# Nanobody mutations against a RelE/ParE family toxin

The target is a bacterial type II toxin-antitoxin system RelE/ParE family toxin.

Target sequence: MLSETFEVQFTDEAIANYDRLDADMKRRVNTALNTLVNNPLFGPNITKLHGRYAGLYRYRVGRYRIIYRIDKQHRKCIIRGIRTRGKAYAP

Starting nanobody, numbered sequentially along the chain: QVQLQESGGGLVQAGGSLRLSCATSTHSRSPFMMAWFRQAPGKEREFVAVLNVLTGSTDYANSVKNRFTISRDNAKNTVYLQMNSLKPEDTAVYYCAASRRLSKNVANEELYNWGQGTQVTVSS

Predicted starting complex, target first:
């Protein structure tokens, strides 16, 4: 059963990505992060990735993408990166 | 790695006020959540208040709503707990807590790194 919420965690790289955002983008990303706490699986800005990126998800925030994976067993959403569209899927 | 140092505890009469402070010291990124918990003698530690550092939103245990206020100095990594209308049942060791995780399950102690605690004693 999907419980109410997920715990959102960041990799060190994702924290560094977040810290470099300007204030306006931080506010927009903060809204997205709260959405991911409630439901990281489905939503208008959420896309499940396939192919060589299988197991990852992206959340679109303007020109940026939040790239994350979901640990369903422990109800965790692990943010892997917050990068511009062209750089989102780099290592 | 995050170190937390509480201050501001002491003895106060019922109906009085105290302000607790929690200074953070770290060489890395700021936490996403800051919280206060408390532990009275012979009881389990309980959630008191939390601040989401990213959004500024707050939440409180029912027992302290409208009497306690958590806040943060934007220029410093310092979090406060303003405690008004204190009661003898507020007597406890108060702990500052910090997390780099974001969760609605804010009372889950596994989320946090902990300070050493500061004693608050409310006399009748």
């Amino acid at each position: 059963m999907l419980s109410e919420t997920f715990e959102v965690q960041f990799t060190d790289e994702a924290i560094a990505n977040y810290d470099r955002l300007d204030a306006d983008m931080k506010r927009r990303v903060n809204t997205a992060l709260n959405t991911l706490v409630n439901n990281p699986l489905f939503g208008p800005n959420i896309t499940k990735l396939h192919g060589r990126y299988a197991g990852l998800y992206r959340y679109r925030v303007g020109r940026y993408r939040i790239i994350y994976r979901i640990d369903k067993q422990h109800r965790k959403c692990i943010i892997r990166g917050i990068r511009t569209r062209g750089k989102a899927y780099a290592p | 790695q995050v170190q937390l140092q509480e201050s501001g505890g002491g003895l106060v009469q019922a109906g009085g006020s105290l302000r607790l402070s929690c200074a953070t010291s770290t060489h890395s990124r700021s936490p996403f959540m800051m919280a206060w918990f408390r532990q009275a003698p012979g009881k389990e530690r309980e959630f008191v208040a939390v601040l989401n550092v990213l959004t500024g939103s707050t939440d409180y245990a029912n027992s302290v709503k409208n009497r306690f206020t958590i806040s943060r100095d934007n220029a410093k990594n310092t979090v406060y707990l303003q405690m008004n209308s204190l009661k003898p049942e507020d007597t406890a060791v108060y702990y500052c807590a910090a997390s780099r995780r974001l969760s609605k399950n804010v009372a889950n102690e596994e989320l946090y790194n902990w300070g050493q605690g500061t004693q608050v004693t409310v006399s009748s």

All structures and binding outcomes here are computed, not measured.

## Step 1: L54Y, R101A, S103M

The L54Y/R101A/S103M variant looks, in prediction, like a worse binder than the starting design. In the starting binder, Leu54 (CDR2) meets target Asn30, while Arg101 and Ser103 (CDR3) lie against target Glu7. Alanine cannot keep Arg101's salt bridge to Glu7, which may matter, but the variant's placement is too uncertain to tell.

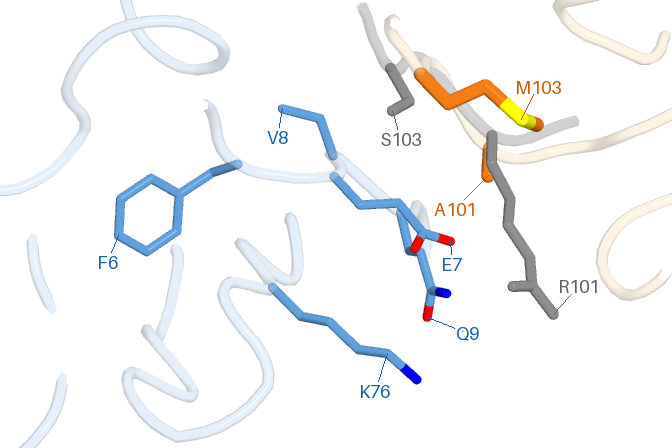
R101A and S103M near target Glu7, Gln9 and Lys76, with old side chains gray, new ones orange and target residues blue. Each close-up shows one of several predicted models, with close polar atoms joined by dashes; the text goes by what most predictions agree on, which may be fewer bonds.

## Step 2: T55D

Under T55D, predicted affinity moves upward. Binder Thr55 only grazes Asn30 and Asn34 on a target helix, whereas Asp55 hydrogen-bonds to Asn34. A carboxylate is a good acceptor for an asparagine amide, which probably explains the gain. This variant becomes the current lead.

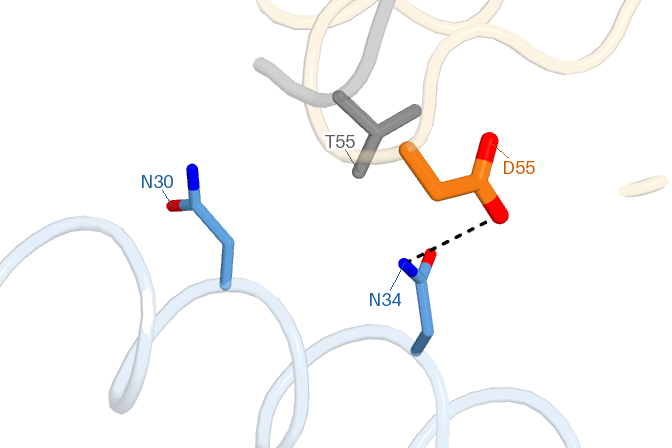
T55D beside target Asn30 and Asn34.

## Step 3: F32Q, R101K, L102W

When F32Q, R101K and L102W are introduced, the modelled complex is far weaker, with no reliable pose. In the current lead, Phe32 (CDR1) contacts target Phe10 and Tyr18. Binder Leu102 pairs its backbone with target Val8 and rests against Leu33, Asn34 and Val37. Glutamine may be too polar for this patch, or tryptophan too bulky.

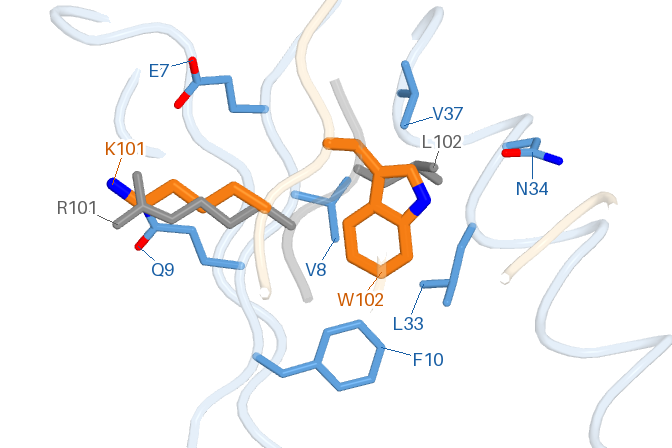
L102W and R101K near target Glu7, Val8 and Leu33.

## Step 4: F32M, L54N, K104M, L111I

In the F32M/L54N/K104M/L111I variant, the predicted bond with the target is much weaker than in the current lead. Asn54 puts a polar group where leucine meets target Leu33, and Met104 cannot reproduce lysine's hydrogen bond to target Asn38. Either could hurt, though no dependable structure emerges.

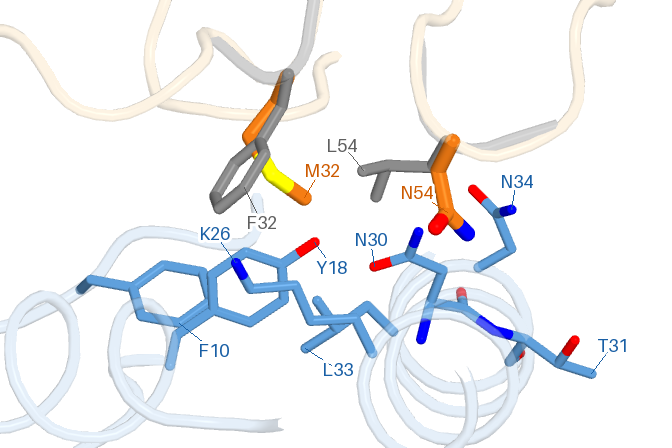
L54N and F32M overlaid on the earlier pose, near target Phe10, Tyr18 and Leu33.

## Step 5: F32P, N52M, R100H, L111I

According to the prediction, the F32P/N52M/R100H/L111I variant binds far worse than the current lead. Its placement is unresolved. Possible costs are proline distorting CDR1 and methionine removing the hydrogen bond from binder Asn52 to target Asn34.

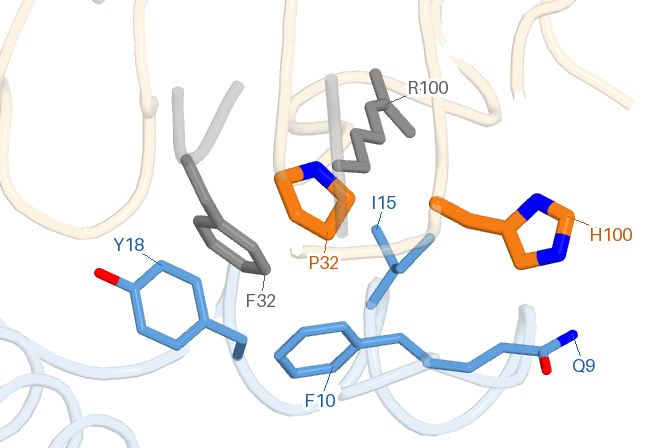
R100H and F32P near target Phe10, Ile15 and Tyr18.

## Step 6: L54W

The L54W variant looks like a far worse binder than the current lead, and the prediction settles on no pose. Binder Leu54 fits against target Asn30 and Leu33. The much larger indole may lack room in these surroundings, where binder Phe32 already occupies target Phe10 and Tyr18.

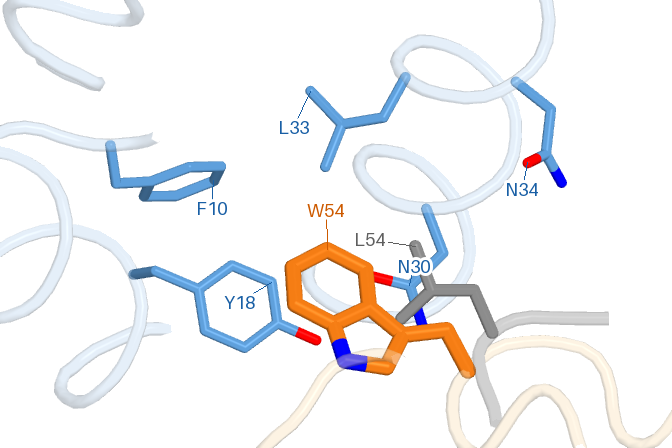
L54W near target Phe10, Tyr18, Asn30 and Leu33.

## Step 7: S103G

Under S103G, computed affinity moves downward. Binder Ser103 leans on target Glu7, while glycine only brushes target Phe6 and Val37. The lost contact or a more flexible loop could account for the drop.

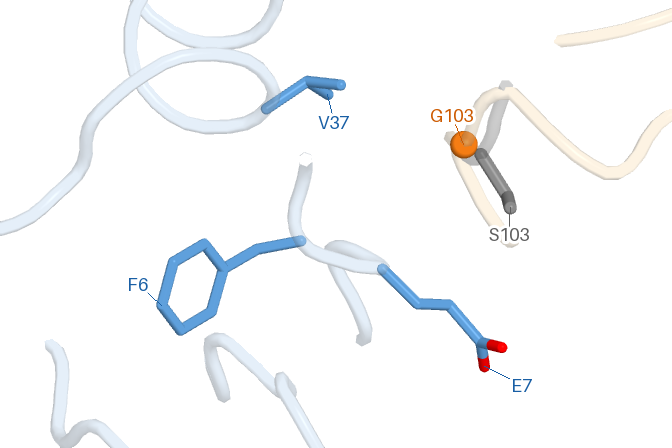
S103G near target Phe6, Glu7 and Val37.

## Step 8: R29F, F32L, L54F

When R29F, F32L and L54F are introduced, the predicted complex is much weaker and its geometry unclear. Phenylalanine cannot replace the salt bridge from binder Arg29 (CDR1) to target Asp19. The other mutations reshape the hydrophobic contact with target Phe10, Tyr18 and Leu33, so the cause stays open.

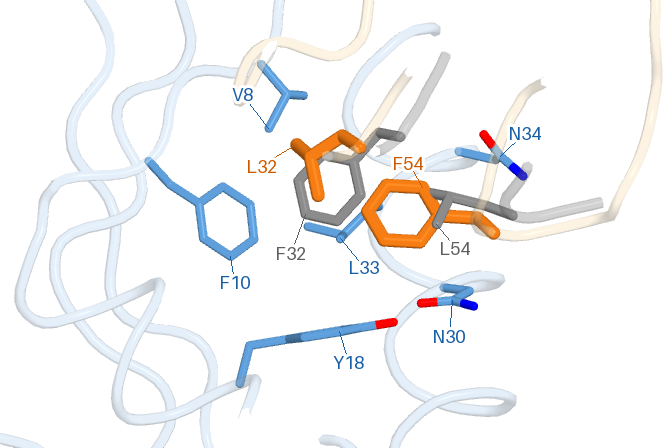
L54F and F32L near target Phe10, Tyr18 and Leu33.

## Step 9: F32V, L54W, R101H

In the F32V/L54W/R101H variant, the modelled bond with the target is far stronger than in the current lead. Binder Trp54 spreads across target Phe10, Tyr18 and Leu33 and hydrogen-bonds to Asn30 through a backbone group. Val32 keeps Phe10 but gives up Tyr18. Since L54W alone does badly, the smaller valine plausibly makes room for the indole.

Binder His101 may also contribute. It trades the Glu7 salt bridge for a hydrogen bond, touches target Gln9 and removes a positive charge near target Lys76.

Elsewhere, binder Arg100 gains a salt bridge to target Asp12, and binder Leu102 reaches Phe10. Binder Asn52 and Asp55 lose their hydrogen bonds to Asn34, with Asp55 now resting on Asn30. All three mutations carry forward.

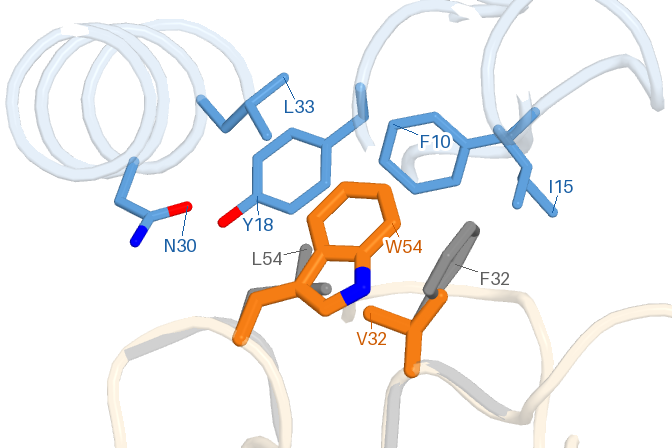
L54W and F32V near target Phe10, Tyr18 and Leu33, with the old binder overlaid on the new pose.

## Step 10: D55Y, H101Y, L102K, L111N

According to the prediction, the D55Y/H101Y/L102K/L111N variant binds far worse than the current lead. No trustworthy pose results. Lys102 is one suspect, since it brings a charge to where leucine lies against target Phe10 and Leu33.

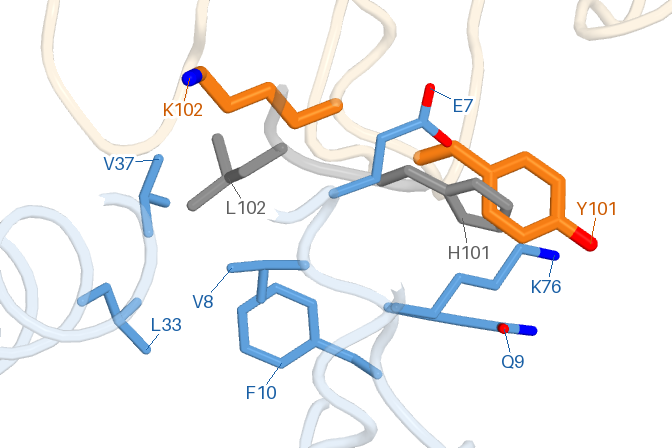
L102K and H101Y near target Glu7, Phe10 and Leu33.

## Step 11: L102I, S103D, L111D

The L102I/S103D/L111D variant looks like a much worse binder than the current lead, without a clear predicted placement. Binder Ser103 and Leu111 both contact target Glu7, so aspartates there probably repel it.

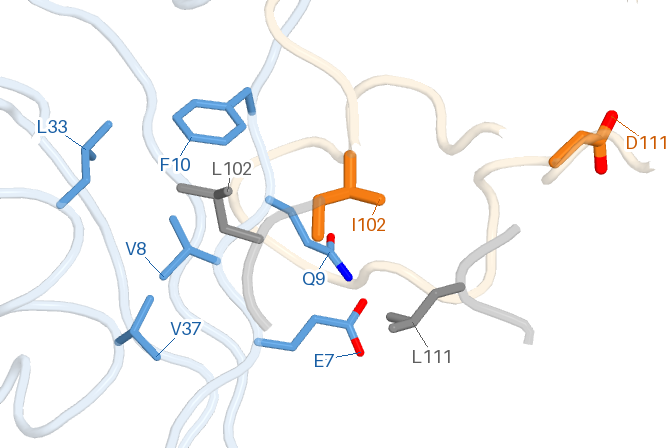
L102I and L111D overlaid on the earlier pose, near target Glu7, Val8 and Phe10.

## Step 12: V32L, W54Y, L102F

Under V32L, W54Y and L102F, predicted affinity falls steeply and the pose becomes uncertain. All three binder positions touch target Phe10 in the current lead. The replacements remain largely hydrophobic, which suggests that shape matters here as well.

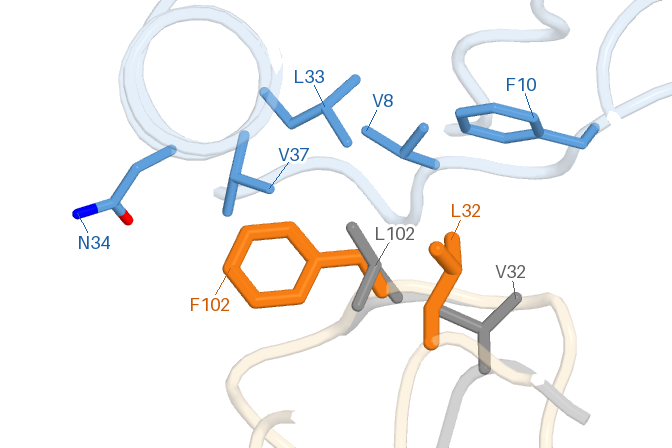
L102F and V32L near target Phe10 and Leu33.

## Step 13: R100K, L102P, L111I

When R100K, L102P and L111I are introduced, the computed complex is far weaker and poorly defined. Proline has no backbone NH and could disrupt the pairing of binder position 102 with target Val8. Lysine may also bridge to target Asp12 less well than Arg100 does.

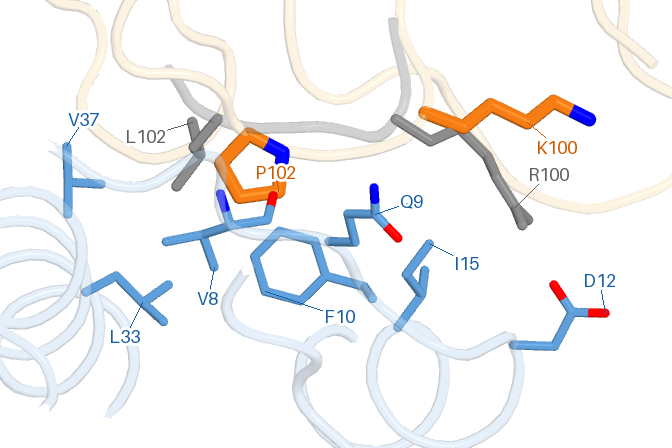
L102P and R100K overlaid on the earlier pose, near target Val8, Phe10 and Asp12.

## Step 14: W54G, D55L, H101R, K104Y

In the W54G/D55L/H101R/K104Y variant, the predicted bond with the target is much weaker than in the current lead. Glycine removes the indole covering target Phe10, Tyr18 and Leu33. That is a likely cost, although the pose is unreliable and the mutations cannot be separated.

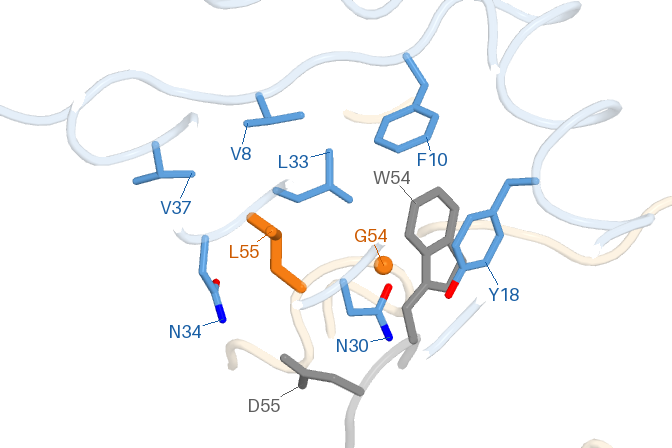
W54G and D55L near target Phe10, Tyr18, Asn30 and Leu33.

## Step 15: R29K, D55F, S103E

According to the prediction, the R29K/D55F/S103E variant binds far worse than the current lead, with no settled placement. Binder Glu103 would put another acid beside target Glu7, and Phe55 would bring a bulky ring to the polar target Asn30.

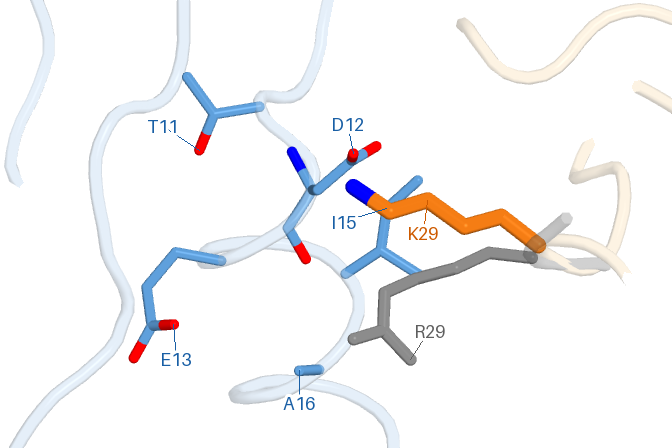
R29K overlaid on the earlier pose, near target Asp12, Ile15 and Ala16.

## Step 16: E110D

The E110D variant looks, as modelled, like neither a better nor a worse binder than the current lead. Neither acid at this CDR3 position makes a lasting contact with the target. The mutation is set aside.

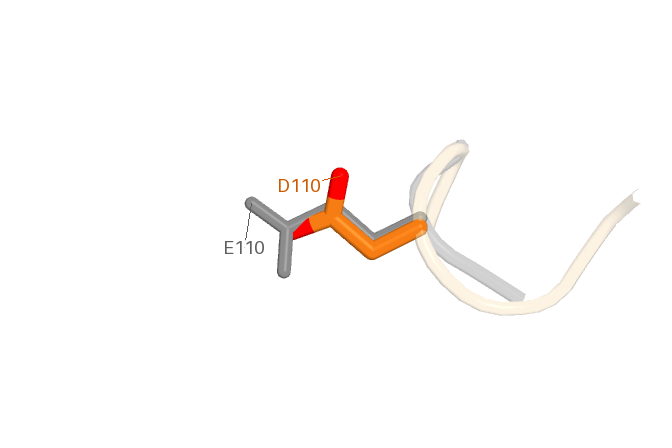
E110D, with no target residue close enough to draw.

## Step 17: R29T

Under R29T, predicted affinity barely moves. Binder Thr29 keeps contact with target Ile15 but loses Ala16 and arginine's hydrogen bond to the target Asp12 backbone. Binder Arg100 gains a hydrogen bond to the target Phe10 backbone, perhaps compensating. The current lead keeps Arg29.

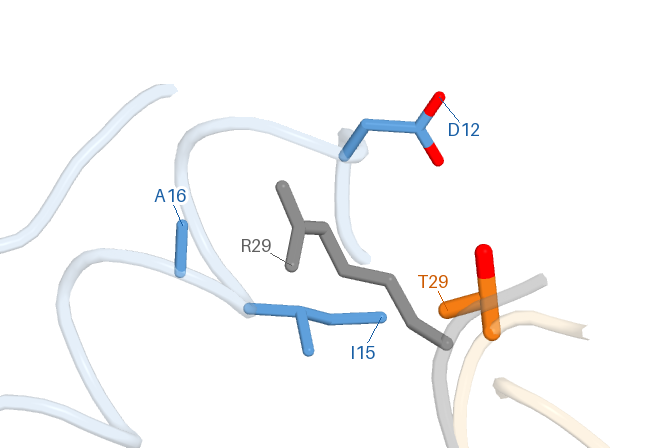
R29T near target Asp12, Ile15 and Ala16.

## Step 18: H101S, S103G, E110D, L111K

When H101S, S103G, E110D and L111K are introduced, the modelled complex is tighter. Binder Lys111 adds a salt bridge to target Glu7, while Ser101 preserves histidine's hydrogen bond to Glu7 and contact with Gln9. Gly103 only skims the target, and Asp110 stays clear.

Binder Arg100 now pairs backbones with target Phe10, and binder Lys104 shifts from target Val37 to Thr5. The salt bridge is a plausible source of the gain, since on their own S103G hurts an earlier design and E110D is neutral, but no variant isolates it. All four mutations carry forward.

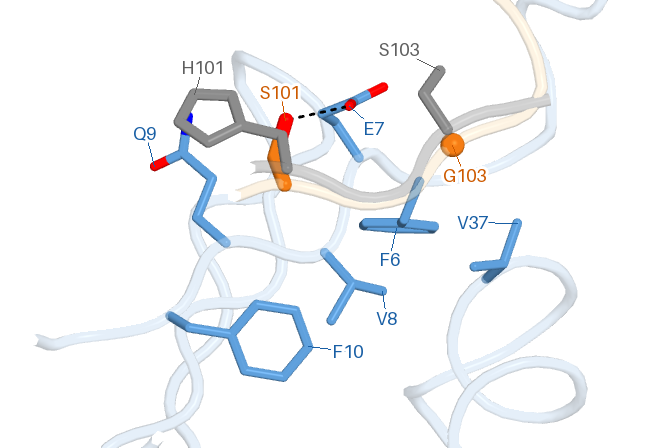
H101S and S103G near target Phe6, Glu7, Gln9 and Val37.

## Step 19: R29G, S30R, S101K, G103L

In the R29G/S30R/S101K/G103L variant, the predicted bond with the target is far weaker than in the current lead. Glycine removes the salt bridge that binder Arg29 now makes with target Asp12, and larger residues at 101 and 103 may crowd the target strand. Without a credible pose, both explanations are tentative.

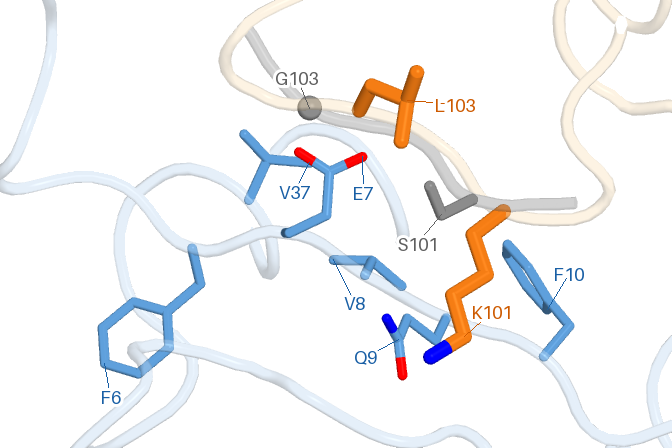
S101K and G103L overlaid on the earlier pose, near target Glu7, Val8 and Gln9.

## What the predictions favor

The best design comes from step 18 and carries F32V, L54W, T55D, R101S, S103G, E110D and L111K. It has a confidently modelled interface and is predicted to bind far better than the start.

Final sequence: QVQLQESGGGLVQAGGSLRLSCATSTHSRSPVMMAWFRQAPGKEREFVAVLNVWDGSTDYANSVKNRFTISRDNAKNTVYLQMNSLKPEDTAVYYCAASRSLGKNVANEDKYNWGQGTQVTVSS

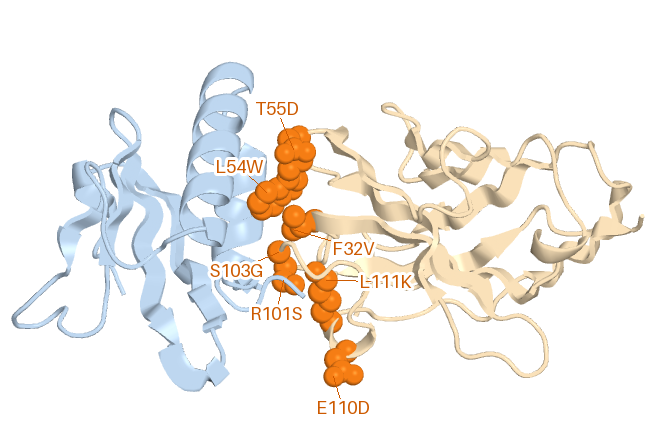
The final complex, with the target pale blue, the binder pale orange and side chains that differ from the start as orange spheres.

The predictions favor a fitted hydrophobic cluster over target Phe10, Ile15, Tyr18 and Leu33: a large Trp54, a small Val32 and Leu102. Every variant that replaces Leu102 does much worse, though always alongside other mutations.

Along the target strand, they favor backbone pairing of binder Leu102 with Val8 and binder Arg100 with Phe10. Around this core, target Glu7 takes a hydrogen-bonding residue at binder position 101 and a positive charge at 111. Target Asp12 takes binder Arg100 and Arg29, although threonine at 29 does about as well in an earlier design. Binder Lys104 hydrogen-bonds to target Asn38, and binder Asp55 sits against Asn30.

The predictions suggest avoiding acids facing Glu7, charge or proline at binder position 102, and Trp54 in the otherwise unchanged setting that includes Phe32.